Researcher: The target is an Fe-S oxidoreductase from unclassified Candidatus Bathyarchaeota, possibly just one domain: MVTIGEPHIVMPMFDTRLRFECQKCGACCSFSLKRLKIVPLELYPAEVARLSRLGYSSEFRRIRNRFFLNMDGRGVCPFLTRDRLCGLRLETGWTPINCRLFPFTLYTRDGIHVLTVNWEYAARVGCRGFGHGPTIAERISEYEKIAWEIDRLIEAMRL

The starting design is a 64-residue minibinder: NEFEKILELMRILLEFTKKLLEIVQEKGRNPSKKQKRMIKIYKFHIEILIESIKKMEKFIKENQ

Co-folded model of the target and the binder:
């Protein structure tokens, strides 16, 4: 009860008895952008800077004032390996926030973070994580850590 | 189906959140700092729920 809103920074907009655990199937890293009408995973500007420092300047694309993973013509992430693992995670130990969140989304405004499920995208890519693992309620601290990371990335943009 | 159940739960949550907002905005009271924060939270939640419901309605319609 008291964890809703203060100083709690993540508010789920769904029944948190929902179970989810990534099955590492690669579905969200390899999908047809055109056929599925899915936008590539968006990157924060600070994440773009990090990718550039790591030598991955060609692995993202700018569209207007937003940055996205540079999926190829078949919708395959540039970091997806032949073994269906994330090469970025394997080499650096880090992945972009929205890769870690999928199929969830954290909407952020003024330090308020709303956790939602992108049911459309999850269904379209065939994400197999639902029904597995602990409940979101049991894992809420993981999303709180991501929310604090987002706040740091947003603050960095003001400078 | 399962998506229609999810949509109905979203609608219930939206109406519940609207009621919470009304309670926090009781007439004749000047909101405290905490109450002002809760108002911002509920308004943001309502905004996101409305958008999510619209997306789910479209998704269900397109897949009938």
């Amino acid at each position: 009860m008291v964890t809703i809103g203060e100083p709690h920074i993540v508010m789920p907009m769904f029944d948190t008895r929902l179970r989810f655990e990534c099955q590492k199937c690669g579905a969200c890293c390899s999908f047809s952008l055109k056929r599925l009408k899915i936008v590539p995973l968006e990157l924060y500007p600070a994440e773009v800077a990090r990718l550039s420092r790591l030598g991955y300047s060609s692995e993202f694309r700018r569209i207007r004032n937003r940055f996205f993973l540079n999926m190829d013509g078949r919708g395959v992430c540039p970091f997806l390996t032949r073994d269906r693992l994330c090469g970025l995670r394997l080499e650096t130990g880090w992945t972009p926030i929205n890769c870690r969140l999928f199929p969830f989304t954290l909407y952020t405004r003024d330090g308020i973070h709303v956790l939602t499920v992108n049911w459309e995208y999850a269904a379209r890519v065939g994400c197999r994580g639902f029904g597995h693992g602990p409940t979101i309620a049991e894992r809420i601290s993981e999303y709180e850590k991501i929310a604090w990371e987002i706040d740091r990335l947003i603050e960095a943009m003001r400078l | 189906n399962e998506f229609e159940k999810i949509l109905e739960l979203m609608r219930i949550l939206l109406e519940f959140t609207k009621k919470l907002l009304e309670i926090v905005q009781e007439k004749g009271r000047n909101p405290s700092k905490k109450q002002k924060r809760m108002i911002k939270i509920y308004k943001f939640h309502i905004e996101i729920l409305i958008e999510s419901i619209k997306k789910m309605e479209k998704f269900i319609k397109e897949n009938q």

Where do they meet?

Modeller: The binder's first helix touches target M13, W119 and A123. Its second lies across the strands bearing target Y107, R109, I112 and V114, and reaches the helix spanning W119 to R124. All structures and binding outcomes here come from computation, not measurement. Each candidate is compared with the reference, the best design so far.

Researcher: Is I6L+I48D predicted to bind better, worse or the same?

Modeller: Far worse, with no reliable pose. Binder I6 rests on target W119, and I48 on Y107 and V114. Burying aspartate's charge there is probably costly, though leucine's different branching could also matter.

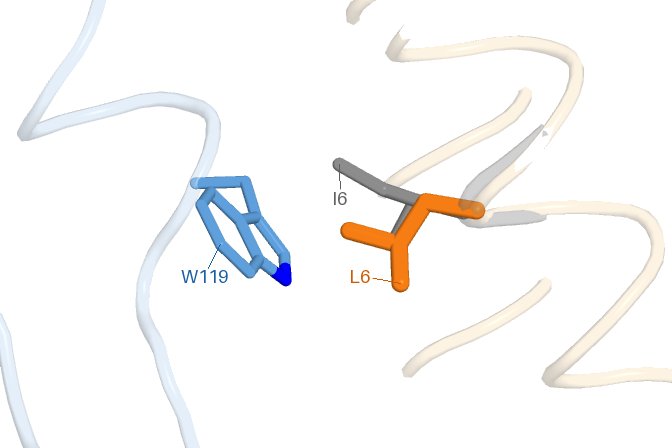
I6L overlaid on the reference pose near W119, with old side chains gray, new ones orange and target residues blue. Dashes in these pictures mark polar contacts in a single prediction; the text follows the consensus of the predictions, so the two can differ.

Researcher: Does L13D+R37K damage the interface?

Modeller: Yes, predicted binding suffers, and the pose is uncertain. Binder L13 packs against target M13, while R37 touches I112 and hydrogen-bonds to the D110 backbone. Aspartate sacrifices hydrophobic surface, and lysine may not reproduce that bond.

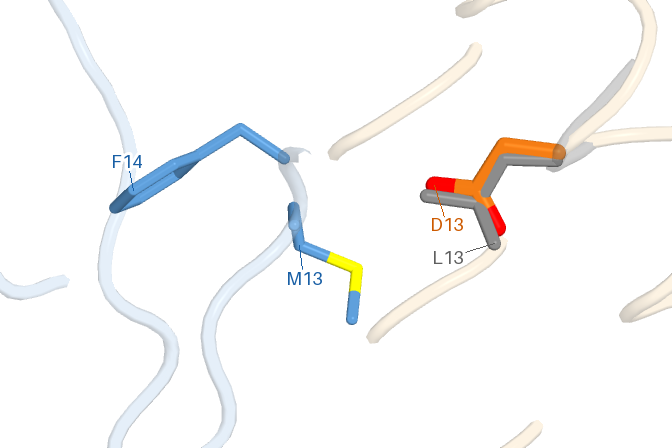
L13D overlaid on the reference pose near target M13 and F14.

Researcher: Could F3I boost affinity?

Modeller: No, predicted affinity falls sharply, leaving no convincing pose. Binder F3 lies against target A123. The smaller, branched isoleucine may fill that space poorly, though one contact hardly explains so large a loss.

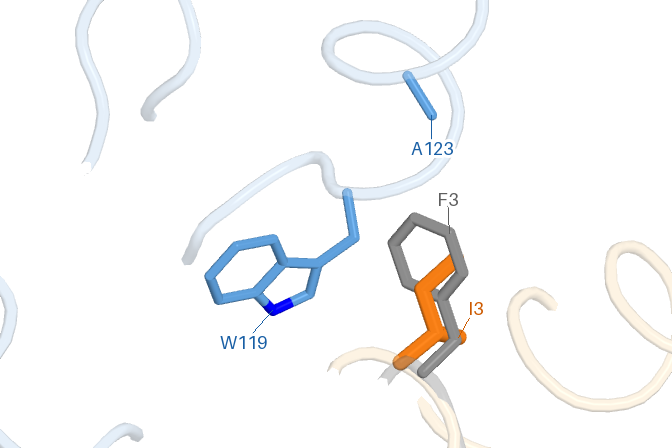
F3I overlaid on the reference pose near target W119 and A123.

Researcher: Is F44Y+I48Y tolerated?

Modeller: No, much predicted affinity is lost, along with any dependable pose. Binder F44 nestles among target Y107, T108, R109, I112 and V114, with I48 alongside. An added hydroxyl at 44 or a bulky ring at 48 may overcrowd this patch.

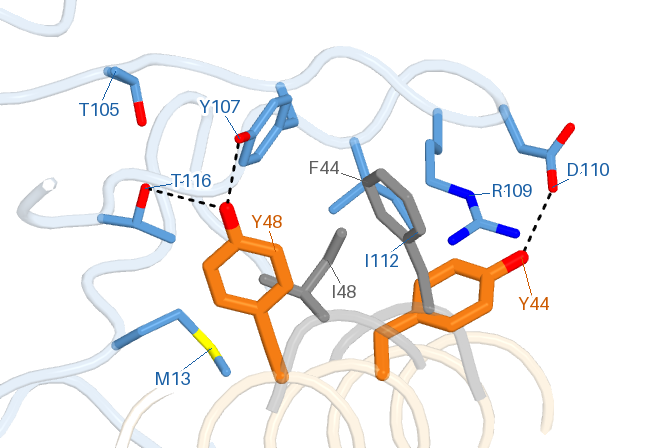
F44Y+I48Y amid target residues including Y107, R109 and I112.

Researcher: Would L13R bind less well than the reference?

Modeller: No, it is predicted to bind better, and becomes the reference. Arginine keeps leucine's packing on target M13 and adds a hydrogen bond to that residue's backbone. A long carbon stem with a polar tip seems well suited to this loop.

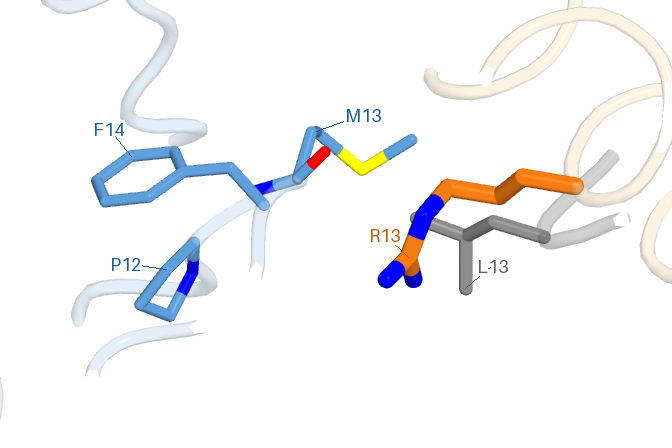
L13R beside target P12, M13 and F14.

Researcher: Assume F3Y+R37K+F59M is introduced. Is binding predicted to drop?

Modeller: Yes, steeply, and no trustworthy pose emerges. Binder F3 meets target A123, F59 covers E120, A123 and R124, and R37 bonds to the D110 backbone. Altering both rings may loosen the hold on the target helix, but R37K could contribute.

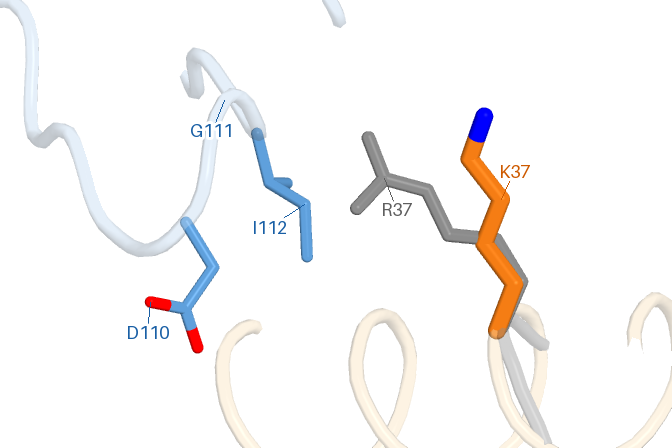
R37K overlaid on the reference pose near target D110, G111 and I112.

Researcher: How does M10R+F44Q+L49H compare with the reference?

Modeller: Predicted binding is far worse, with the pose unresolved. Binder M10 only grazes target W119, but F44 fills the strand patch and L49 touches M13. Making all three polar probably strips away useful hydrophobic packing.

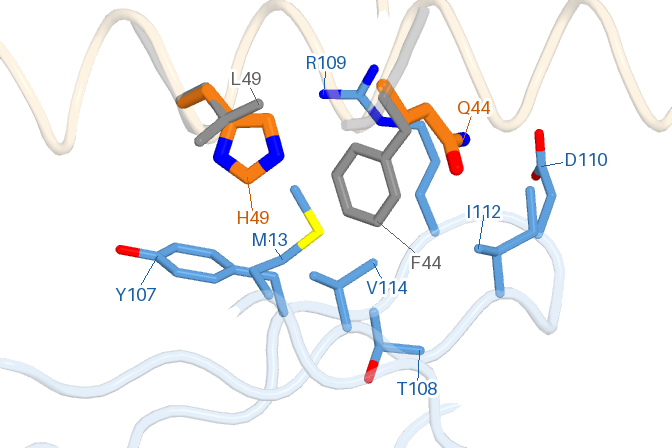
F44Q+L49H overlaid on the reference pose near target M13, Y107 and V114.

Researcher: Does R13S+K40E+H45V harm the interface?

Modeller: Yes, predicted binding suffers badly, with no credible pose. Serine is probably too short for binder R13's bond to the target M13 backbone. K40E puts negative charge near target D110, and valine may cover M11, M13 and V114 less fully than H45.

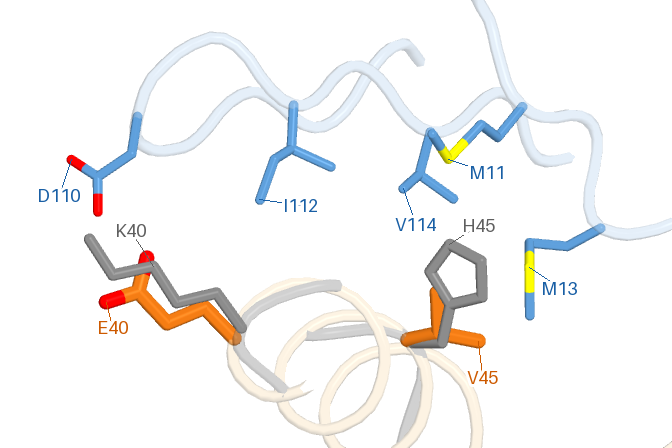
H45V+K40E overlaid on the reference pose near target M11, M13 and D110.

Researcher: Could H45T+K55R strengthen binding?

Modeller: Yes, predicted binding improves, making this the reference. Binder K55 only brushes target Y107 and E120, whereas arginine hydrogen-bonds to Y107. T45 keeps just M13 of histidine's three partners, and binder R13 gains packing on target F14. The new bond may help, but neither substitution appears alone.

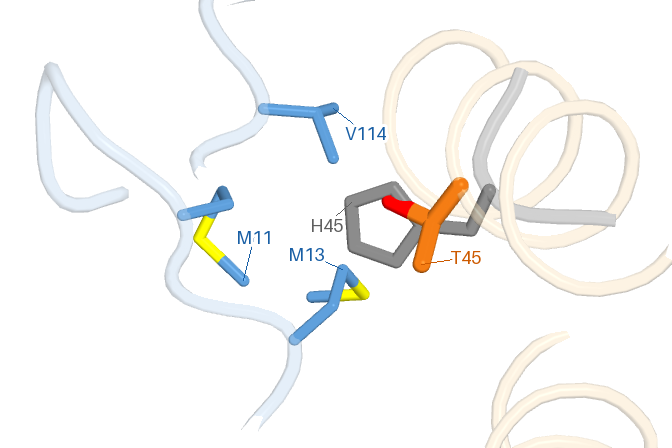
H45T beside target M11, M13 and V114.

Researcher: Is R13L+F44D tolerated without losing affinity?

Modeller: No, predicted affinity plunges and the pose becomes unreliable. Leucine cannot make binder R13's hydrogen bonds to the target M13 and F14 backbone. Since the starting design docks with leucine there, I suspect mainly the charge replacing F44's ring.

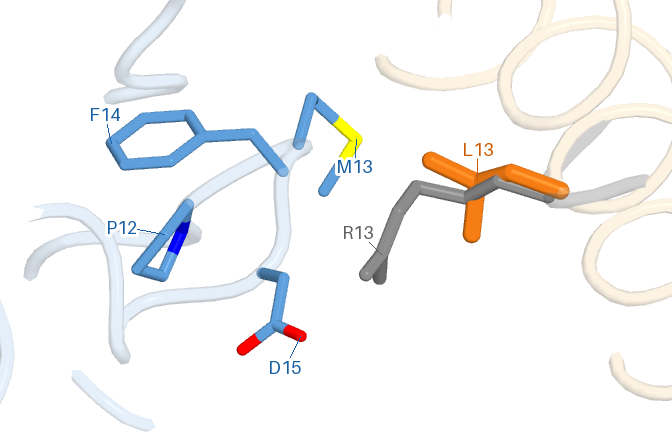
R13L overlaid on the reference pose near target P12, M13, F14 and D15.

Researcher: Would L9F+M10Y+S52L bind less well?

Modeller: No, it is predicted to bind better, and takes over as the reference. Three binder positions with little or no contact now engage: F9 packs against target M13 and F14, Y10 hydrogen-bonds to W119, and L52 meets T116. Larger side chains plausibly close gaps, though their contributions cannot be separated.

Nearby, binder R55 adds a hydrogen bond to target N118 and a salt bridge to E120. Binder R13 trades its M13 backbone bond for one to P12 and stops packing on F14, while F59 leaves A123.

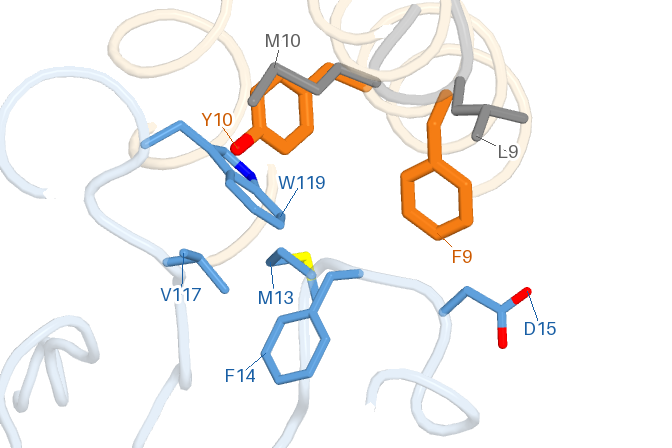
L9F+M10Y beside target M13, F14 and W119.

Researcher: With K34R+M38K, is binding predicted to drop?

Modeller: No, it stays about level, so the reference stands. Neither binder position touches the target steadily, before or after, which probably explains the indifference.

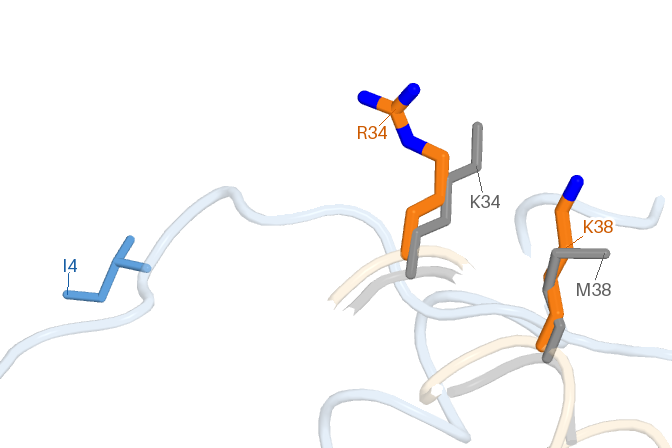
K34R+M38K shown with target I4.

Researcher: Is R37Y+F44L+N63D better, worse or the same?

Modeller: Far worse in the predictions. Binder L44 keeps target R109, I112 and V114 but loses Y107 and T108, suggesting that leucine underfills the patch. Y37 packs on I112, which R37 by now only skims, and position 63 stays out of contact. Binder R55 also loses its salt bridge to target E120, and F59 its packing on R124.

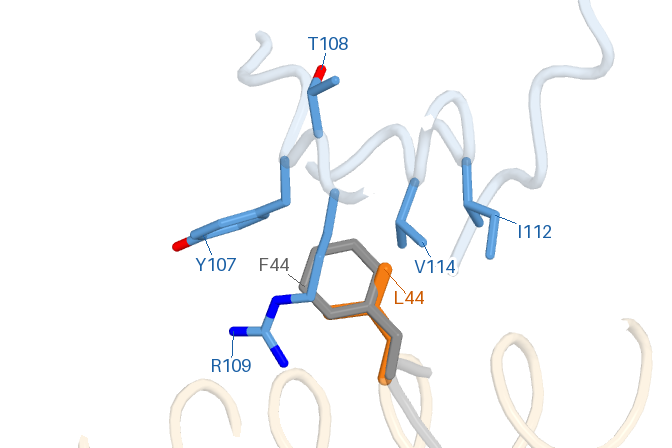
F44L amid target Y107, T108, R109, I112 and V114.

Researcher: Does F44N+L49I damage the interface?

Modeller: Yes, predicted binding suffers severely, without a settled pose. Small, polar asparagine is unlikely to replace binder F44's broad contact with the strands. Isoleucine remains hydrophobic but might fit target M13 differently from L49.

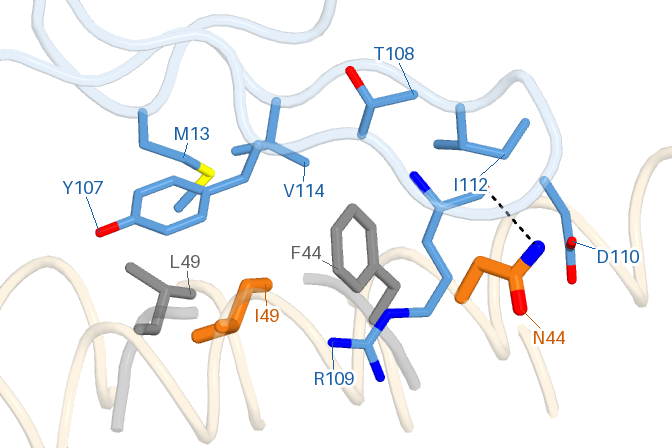
F44N+L49I overlaid on the reference pose near target M13, Y107 and I112.

Researcher: Could I6M raise affinity?

Modeller: No, predicted affinity falls. Methionine keeps binder I6's contact with target W119 and even adds F14, so contacts don't explain the loss. Its greater flexibility may carry a cost.

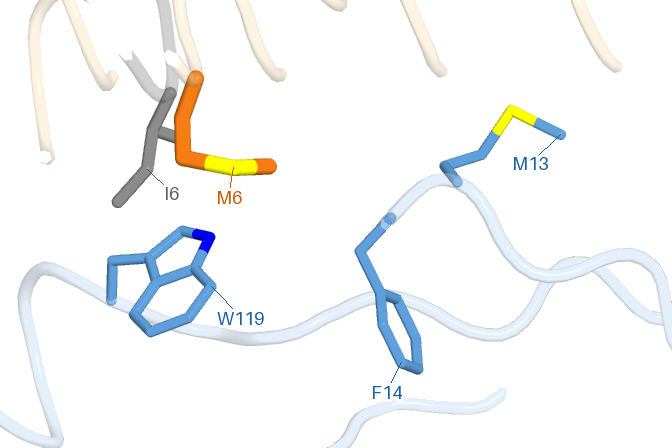
I6M beside target M13, F14 and W119.

Researcher: Is M38K tolerated on its own?

Modeller: Yes, predicted affinity is about unchanged, and the reference stays. Neither methionine nor lysine makes lasting target contact here.

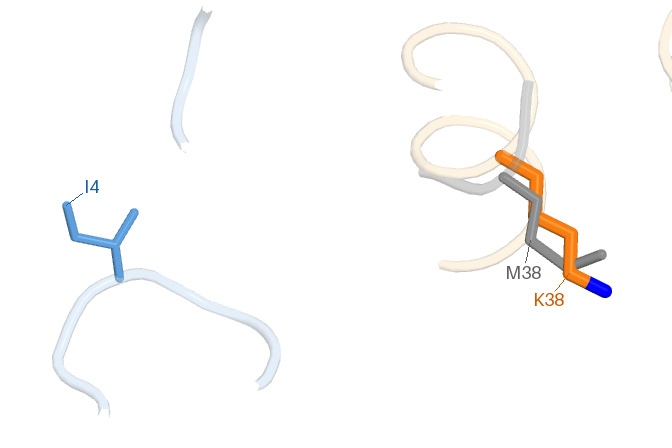
M38K shown with target I4.

Researcher: Which design is best overall?

Modeller: The one carrying L9F+M10Y+L13R+H45T+S52L+K55R, which has a confidently modelled interface and is predicted to bind far better than the start: NEFEKILEFYRIRLEFTKKLLEIVQEKGRNPSKKQKRMIKIYKFTIEILIELIKRMEKFIKENQ

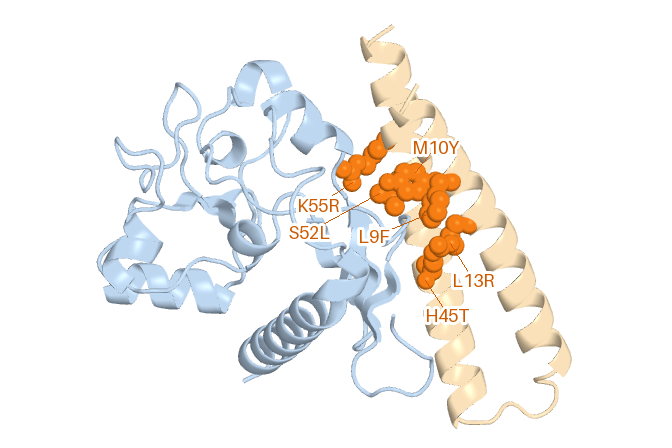
The final complex, with the target pale blue, the binder pale orange and changed side chains as orange spheres.

Researcher: What does this target want from a binder?

Modeller: The predictions favor a hydrophobic center, with binder F44 and I48 on the strands around target Y107 and V114, and L52 against T116. Binder F9, T45 and L49 cover target M13, while I6, M56 and the hydrogen-bonding Y10 meet W119. Binder F59 lies on target E120 and R124.

Around this center they favor long polar side chains: binder R13 reaching the target loop's backbone, R55 joining Y107, N118 and E120, and glutamates 47 and 62 pairing with R109 and R124.

They argue against isoleucine at binder position 3, methionine at 6, and polar residues at 48 or 49, though that last evidence comes from combined substitutions. Every candidate replacing F44 ranks far worse, always with other changes present. Positions 34 and 38 appear more forgiving.